# A nanobody against a cupin, swap by swap

Let's begin with our starting design, a 116-residue nanobody, and its target, a cupin type-2 domain-containing protein.

Target: MVKNLFSAIPAKLEQEAFNSLLEHNAVKIERIVSEGHTSPESGWYDQDLHEWVLIIQGEGHLEFEDGRIEKMKAGDHLNIPARVKHKVCWTDPNQKTIWLAVFYQD

Starting design: QVQLQESGGGLVQAGGSLRLSCVASGRTEGINAMVWFRQAPGKERKFVAAIFLSVTRYAESVKGRFTISRDNAKNTVHLQMNSLKPEDTAVYYCHSEGHHFAGGYWGKGTQVTVSS

This is the structural model for those sequences.
Amino acid sequence: MVKNLFSAIPAKLEQEAFNSLLEHNAVKIERIVSEGHTSPESGWYDQDLHEWVLIIQGEGHLEFEDGRIEKMKAGDHLNIPARVKHKVCWTDPNQKTIWLAVFYQD
Amino acid sequence: QVQLQESGGGLVQAGGSLRLSCVASGRTEGINAMVWFRQAPGKERKFVAAIFLSVTRYAESVKGRFTISRDNAKNTVHLQMNSLKPEDTAVYYCHSEGHHFAGGYWGKGTQVTVSS
Repeated sequence: MVKNLFSAIPAKLEQEAFNSLLEHNAVKIERIVSEGHTSPESGWYDQDLHEWVLIIQGEGHLEFEDGRIEKMKAGDHLNIPARVKHKVCWTDPNQKTIWLAVFYQD
Repeated sequence: QVQLQESGGGLVQAGGSLRLSCVASGRTEGINAMVWFRQAPGKERKFVAAIFLSVTRYAESVKGRFTISRDNAKNTVHLQMNSLKPEDTAVYYCHSEGHHFAGGYWGKGTQVTVSS
């Protein structure tokens, strides 16, 4: 059945929404919707998984442990290798930002 | 936020078995992988086993003796520990790894003591 990334998004998001779209063996594809939400203040996201992330619409900023900021908008994508520490430091509070994330292992 | 609660630890004689459980609650939909670590007194916390979807990984020291599994319906991960040795004595910690909006979380640990 054909599904659409723009459907079934809650009108109000008290916190970011995530929906698994595909889980197969060593690959997970997930939709993430944010609207001004950011990573928890403490700690960095750090896992033994590669993450490829694409912004379908909106804008979000990723911060890396070395201080680098990657500002991403619609159409931008980035691969974050396993164990690279990062977090979301800003997402546009004035619109829904839709991220497509692919988590995978060697 | 995710909360992790380990259980199933205890005292067992060498050659015996224990089954550890880790129950996740809170925003569990953001969890990608679940990992067991252990920490012996005065030592660094060391990797034991991990599960991501259907893929499992094990530290060399536990391969063939330990089995990690999960019950997604109950947000629970298990570690079946067989053929236990005194060197397996440690506090065992459950750790969750999530996507870039969700951080990693640690349980409080459960003690496993293997006597000779």

Every structure and outcome here is a computed estimate, and nothing has been measured. Numbering runs sequentially along each chain, with no antibody scheme.

All three binding loops touch the target. CDR1 reaches its Gln15, Phe18 and Lys28, CDR2 covers the stretch from Glu23 to Lys28, and CDR3 settles around Tyr45. We compare each trial with the baseline, the best design so far.

## 1. Asn32→His

Honestly, the Asn32→His mutant looks like a wash in the prediction. This CDR1 position trades a hydrogen bond to the target's Lys28 for one to Glu30, keeping Phe103 but losing Leu49. The exchange apparently evens out, so Asn stays.

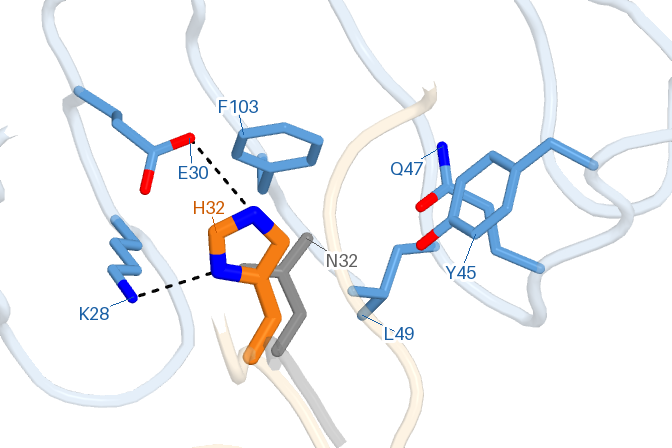
Asn32→His near the target's Lys28, Glu30 and Phe103, with the old side chain gray, the new one orange and target residues blue. Dashes in these pictures mark polar contacts in a single prediction; a bond that most other predictions lack is treated as absent in the text.

## 2. Arg27→Val/Leu53→Ile

With Arg27→Val/Leu53→Ile, the binder is expected to bind worse. In CDR1, Val cannot keep Arg's hydrogen bonds or its salt bridge to the target's Glu16. In CDR2, Ile shifts toward the target's His24, leaving Ala26 through Lys28. Either loss could matter, and we take neither swap.

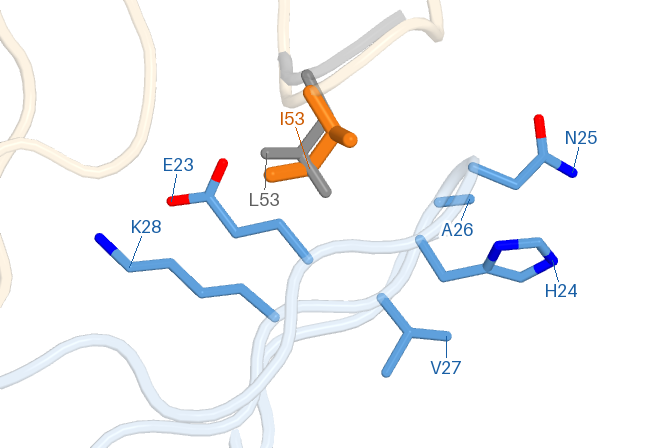
Leu53→Ile beside the target's Glu23 through Lys28.

## 3. Glu97→Tyr/His100→Thr

According to the prediction, Glu97→Tyr/His100→Thr makes the binder no better or worse at holding the target. In CDR3, Tyr97 gives up a salt bridge to the target's Arg83 but lies against Gln47 through Leu49. Thr100 still hydrogen-bonds to the target's Glu51, though it loses His's aromatic neighbors. The baseline stands.

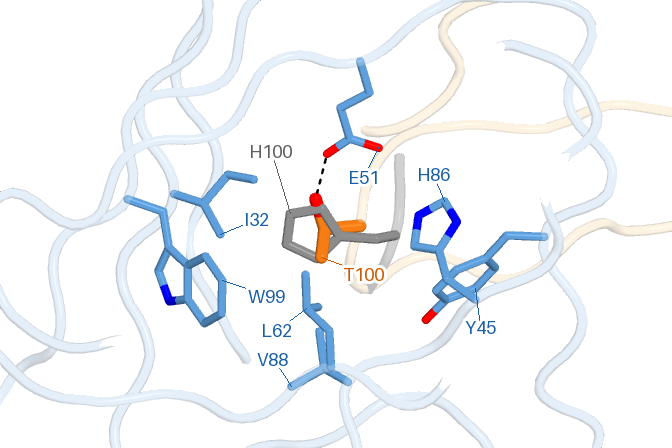
His100→Thr with the target's Tyr45, Glu51 and Val88.

## 4. Gly30→Ala/Phe52→Asp

The Gly30→Ala/Phe52→Asp mutant looks like a predicted step backward, with no reliable placement on the target. Gly30 in CDR1 only grazes the target's Phe18, while Phe52 in CDR2 covers its Ala26, Lys28, Leu49 and Phe103. A charge on that largely greasy patch is a plausible culprit, though Ala30 could contribute. We drop both.

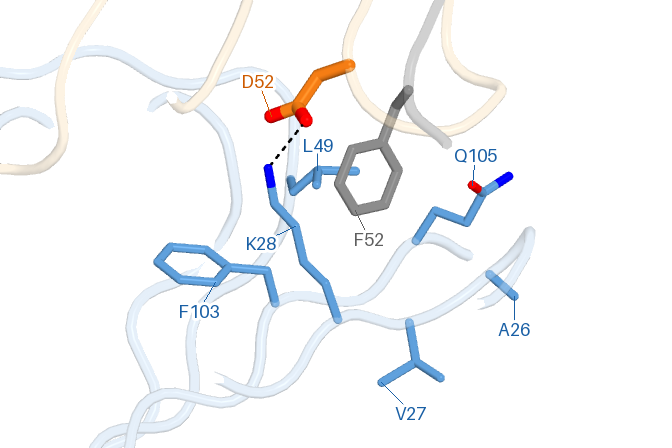
Phe52→Asp near the target's Ala26, Lys28, Leu49 and Phe103.

## 5. His99→Leu/His100→Leu

Make His99→Leu/His100→Leu, and predicted binding is far worse. In CDR3, His99 normally touches the target's Phe18, Ile32 and Phe103, and His100 hydrogen-bonds to its Glu51. Leucine offers neither a flat ring nor a polar side chain, which may explain why no convincing pose emerges. Both histidines stay.

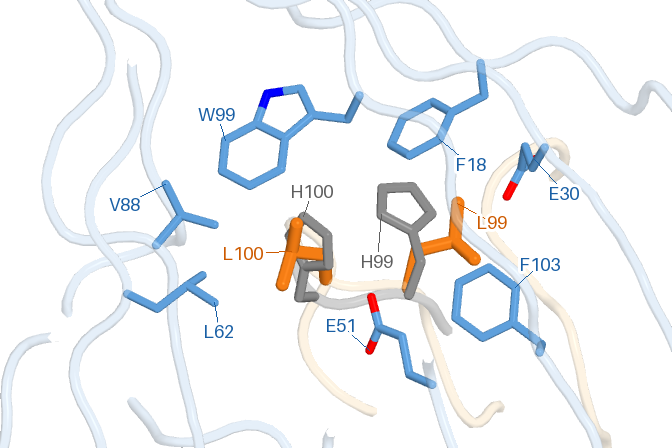
His99→Leu/His100→Leu with the target's Phe18, Glu51, Trp99 and Phe103.

## 6. Phe52→Leu

The prediction has Phe52→Leu holding the target less well, its placement uncertain. This CDR2 swap comes alone and stays hydrophobic, so greasiness seems insufficient. The patch around the target's Leu49 and Phe103 probably needs the broad ring, and we keep it.

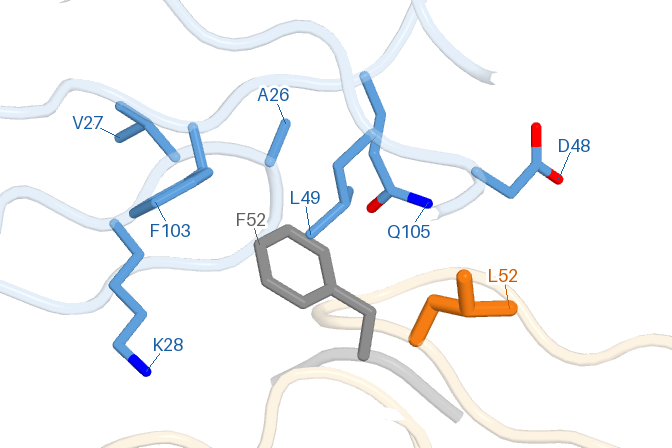
Phe52→Leu beside the target's Lys28, Leu49 and Phe103.

## 7. Glu29→Asp

Glu29→Asp comes out as a computed wash. The shorter CDR1 side chain keeps its charge and only brushes the target's Phe18, where Glu rests against it. That contact seems to matter little, and the baseline is unchanged.

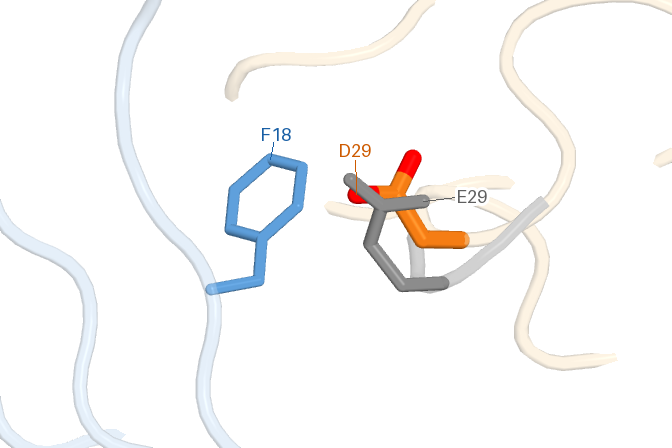
Glu29→Asp near the target's Phe18.

## 8. Leu53→Phe

If we make Leu53→Phe, the binder should bind worse, by the prediction. Leu in CDR2 fits along the target's Glu23 and Asn25 through Lys28, whereas Phe yields no dependable pose. Perhaps the rigid ring suits that contour poorly. Leu stays.

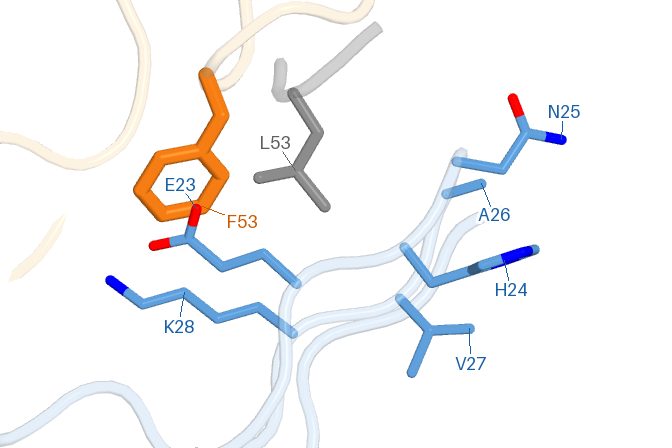
Leu53→Phe along the target's Glu23 through Lys28.

## 9. Arg57→Tyr/His100→Tyr

According to the prediction, Arg57→Tyr/His100→Tyr loosens the binder's hold, and the pose becomes doubtful. CDR2 loses the charge that pairs with the target's Asp48, while CDR3 must accommodate a larger ring near its Tyr45. We can't separate those effects, and the pair is set aside.

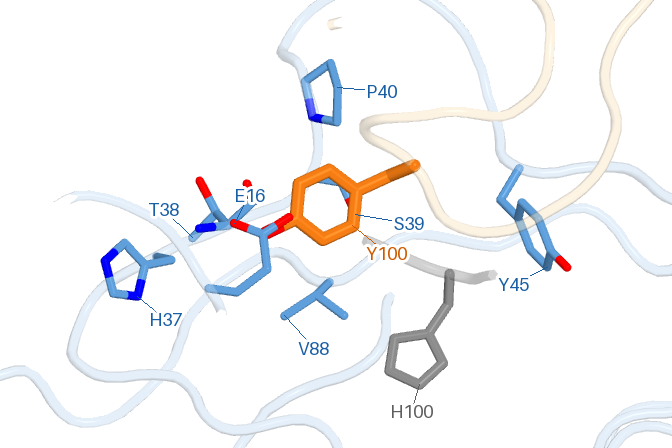
His100→Tyr, with the variant laid onto the earlier design's pose, near the target's Ser39, Tyr45 and Val88.

## 10. Asn32→Leu/His99→Leu

Honestly, Asn32→Leu/His99→Leu looks like a large step backward in the model, with no settled pose. Leu32 cannot make Asn's side-chain hydrogen bond to the target's Lys28, and Leu99 removes the ring beside its Phe18. Both large setbacks so far share Leu99, which is suggestive but doesn't isolate it. We keep neither swap.

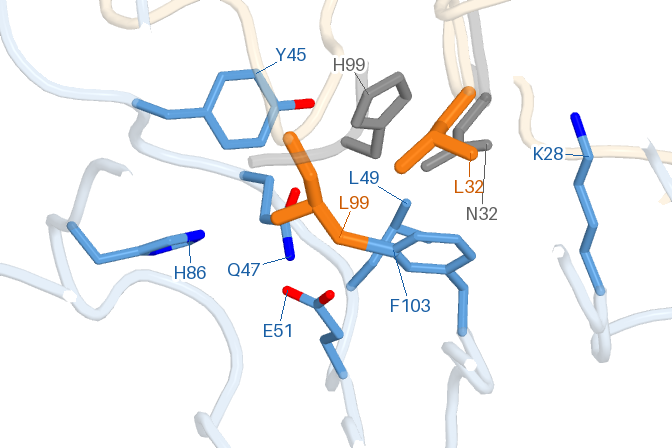
Asn32→Leu/His99→Leu with the target's Lys28, Tyr45, Leu49 and Phe103.

## 11. Ala33→Arg/His100→Tyr

With Ala33→Arg/His100→Tyr, the binder is expected to bind better. Ala33 in CDR1 has no steady contact, but Arg reaches the target's Leu49 and forms a salt bridge with Asp48, despite the like-charged Arg83 nearby. Tyr100 leaves His's site for the target's Phe18. The new charge pair is an appealing explanation, though this trial alone can't assign credit. Both swaps enter the baseline.

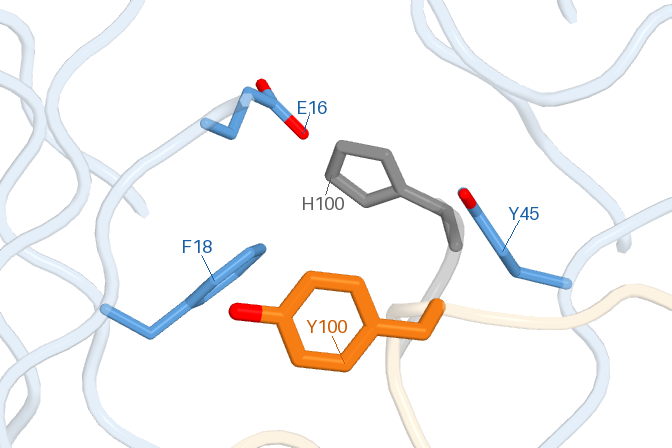
His100→Tyr, with the old binder laid onto the new pose, near the target's Glu16, Phe18 and Tyr45.

## 12. Ile31→Ala/Arg57→Tyr

The prediction makes Ile31→Ala/Arg57→Tyr far worse at holding the target, with no trustworthy pose. Ile31 in CDR1 only skims the target's Lys28, while Arg57 engages its Asp48 and Gln105. Losing Arg is the more visible cost, but Ile might support its own loop. Both stay as they are.

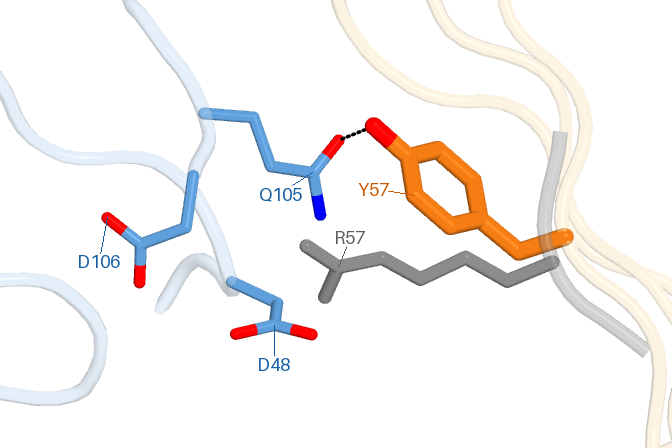
Arg57→Tyr near the target's Asp48, Gln105 and Asp106.

## 13. Tyr100→Ser

The Tyr100→Ser mutant looks like a predicted improvement. Where Tyr leans on the target's Phe18, Ser hydrogen-bonds to Ser39 and nestles against Gly43, Trp44 and Tyr45. The binder's Phe101 takes over at Phe18, and its His99 and Arg57 gain hydrogen bonds, though a few contacts fade elsewhere. A small polar residue seems to let CDR3 seat better. Ser joins the baseline.

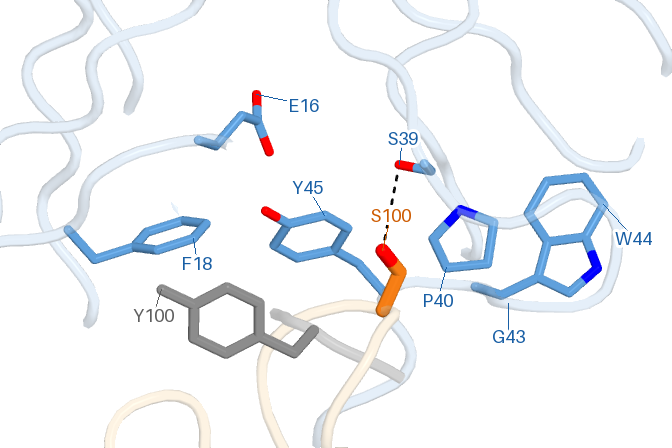
Tyr100→Ser with the target's Phe18, Ser39, Trp44 and Tyr45.

## 14. Asn32→Gln/Ser54→Arg

Make Asn32→Gln/Ser54→Arg, and predicted binding is worse. The longer Gln32 keeps the target's Lys28 and trades Gln47 for Glu30. In CDR2, Arg54 still meets the target's Asn25, now bonding backbone to backbone. The binder's Arg57 and His99 lose hydrogen bonds, but other contacts appear, so the cause is unclear. We leave both out.

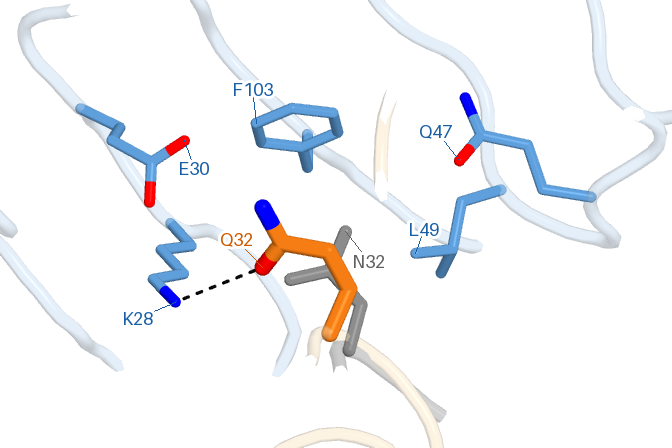
Asn32→Gln near the target's Lys28, Glu30 and Gln47.

## 15. Arg33→Val

According to the prediction, Arg33→Val makes the binder far worse at holding the target. Val still touches the target's Leu49, but the salt bridge to Asp48 disappears. This swap isolates position 33, suggesting that Arg's reach and charge outweigh any repulsion from the target's Arg83. We keep Arg.

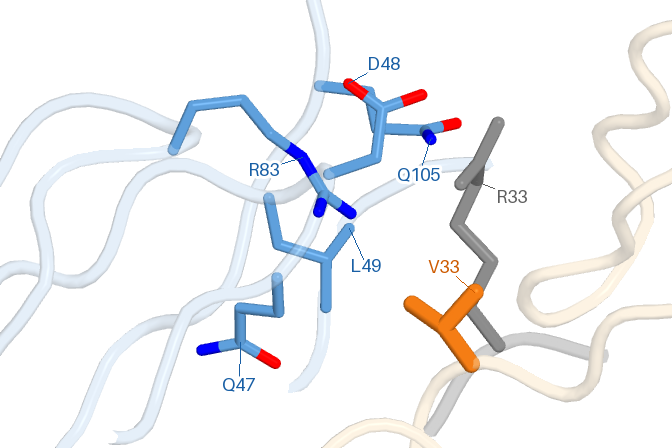
Arg33→Val beside the target's Asp48, Leu49 and Arg83.

## 16. Arg57→Tyr/His99→Tyr

Arg57→Tyr/His99→Tyr looks like a large computed setback, and the binder's placement is unresolved. In the baseline, Arg57 bonds to the backbone of the target's Asp106, and His99 to its Glu30 and Tyr45. Tyrosine may have the wrong geometry for either role, so the baseline holds.

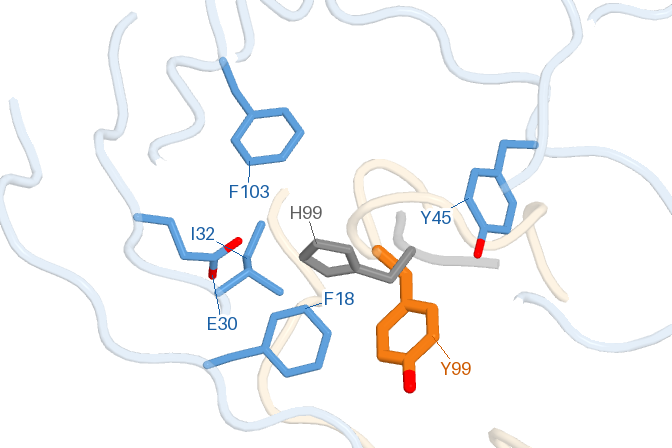
His99→Tyr among the target's Phe18, Glu30, Tyr45 and Phe103.

## 17. Gly98→Phe

With Gly98→Phe, the binder is expected to bind worse. Gly in CDR3 lightly touches the target's Tyr45 through Gln47. Phe adds contact with its Phe18, but the binder's neighboring His99 loses hydrogen bonds to Glu30 and Tyr45. The bulk probably unsettles the loop, so Gly stays.

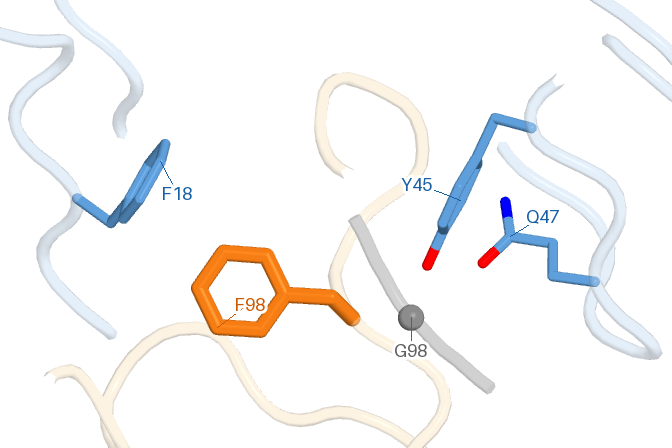
Gly98→Phe near the target's Phe18, Tyr45 and Gln47.

## What this target wants

The best design comes from trial 13 and differs from the start by Ala33→Arg/His100→Ser. Its predicted binding is far better, though confidence in the modelled interface is only moderate.

Final design: QVQLQESGGGLVQAGGSLRLSCVASGRTEGINRMVWFRQAPGKERKFVAAIFLSVTRYAESVKGRFTISRDNAKNTVHLQMNSLKPEDTAVYYCHSEGHSFAGGYWGKGTQVTVSS

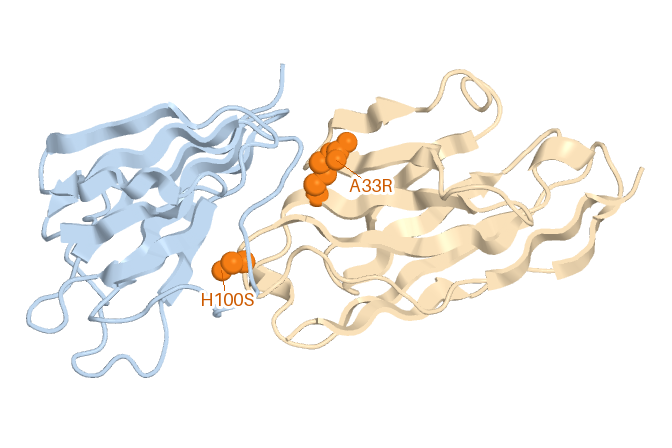
The whole final complex, with the target pale blue, the binder pale orange and the side chains that differ from the start as orange spheres.

So what do the predictions favor? The clearest evidence comes from single swaps. They favor a long, positive side chain at binder position 33 for the target's Asp48, and a small polar one at 100 beside its Ser39 and Tyr45. They also favor an aromatic ring at 52 over the target's Leu49 and Phe103, leucine at 53, and glycine at 98.

The binder's His99 and Arg57 seem worth preserving for their hydrogen bonds, although they only ever change alongside another residue. Positions 29 and 32 tolerate Asp and His, respectively, in the starting design. The predictions discourage shrinking Arg33 or Phe52, putting rings at 53 or 98, and replacing CDR3's polar side chains with leucine. Whenever you add a contact, check what its neighbors give up.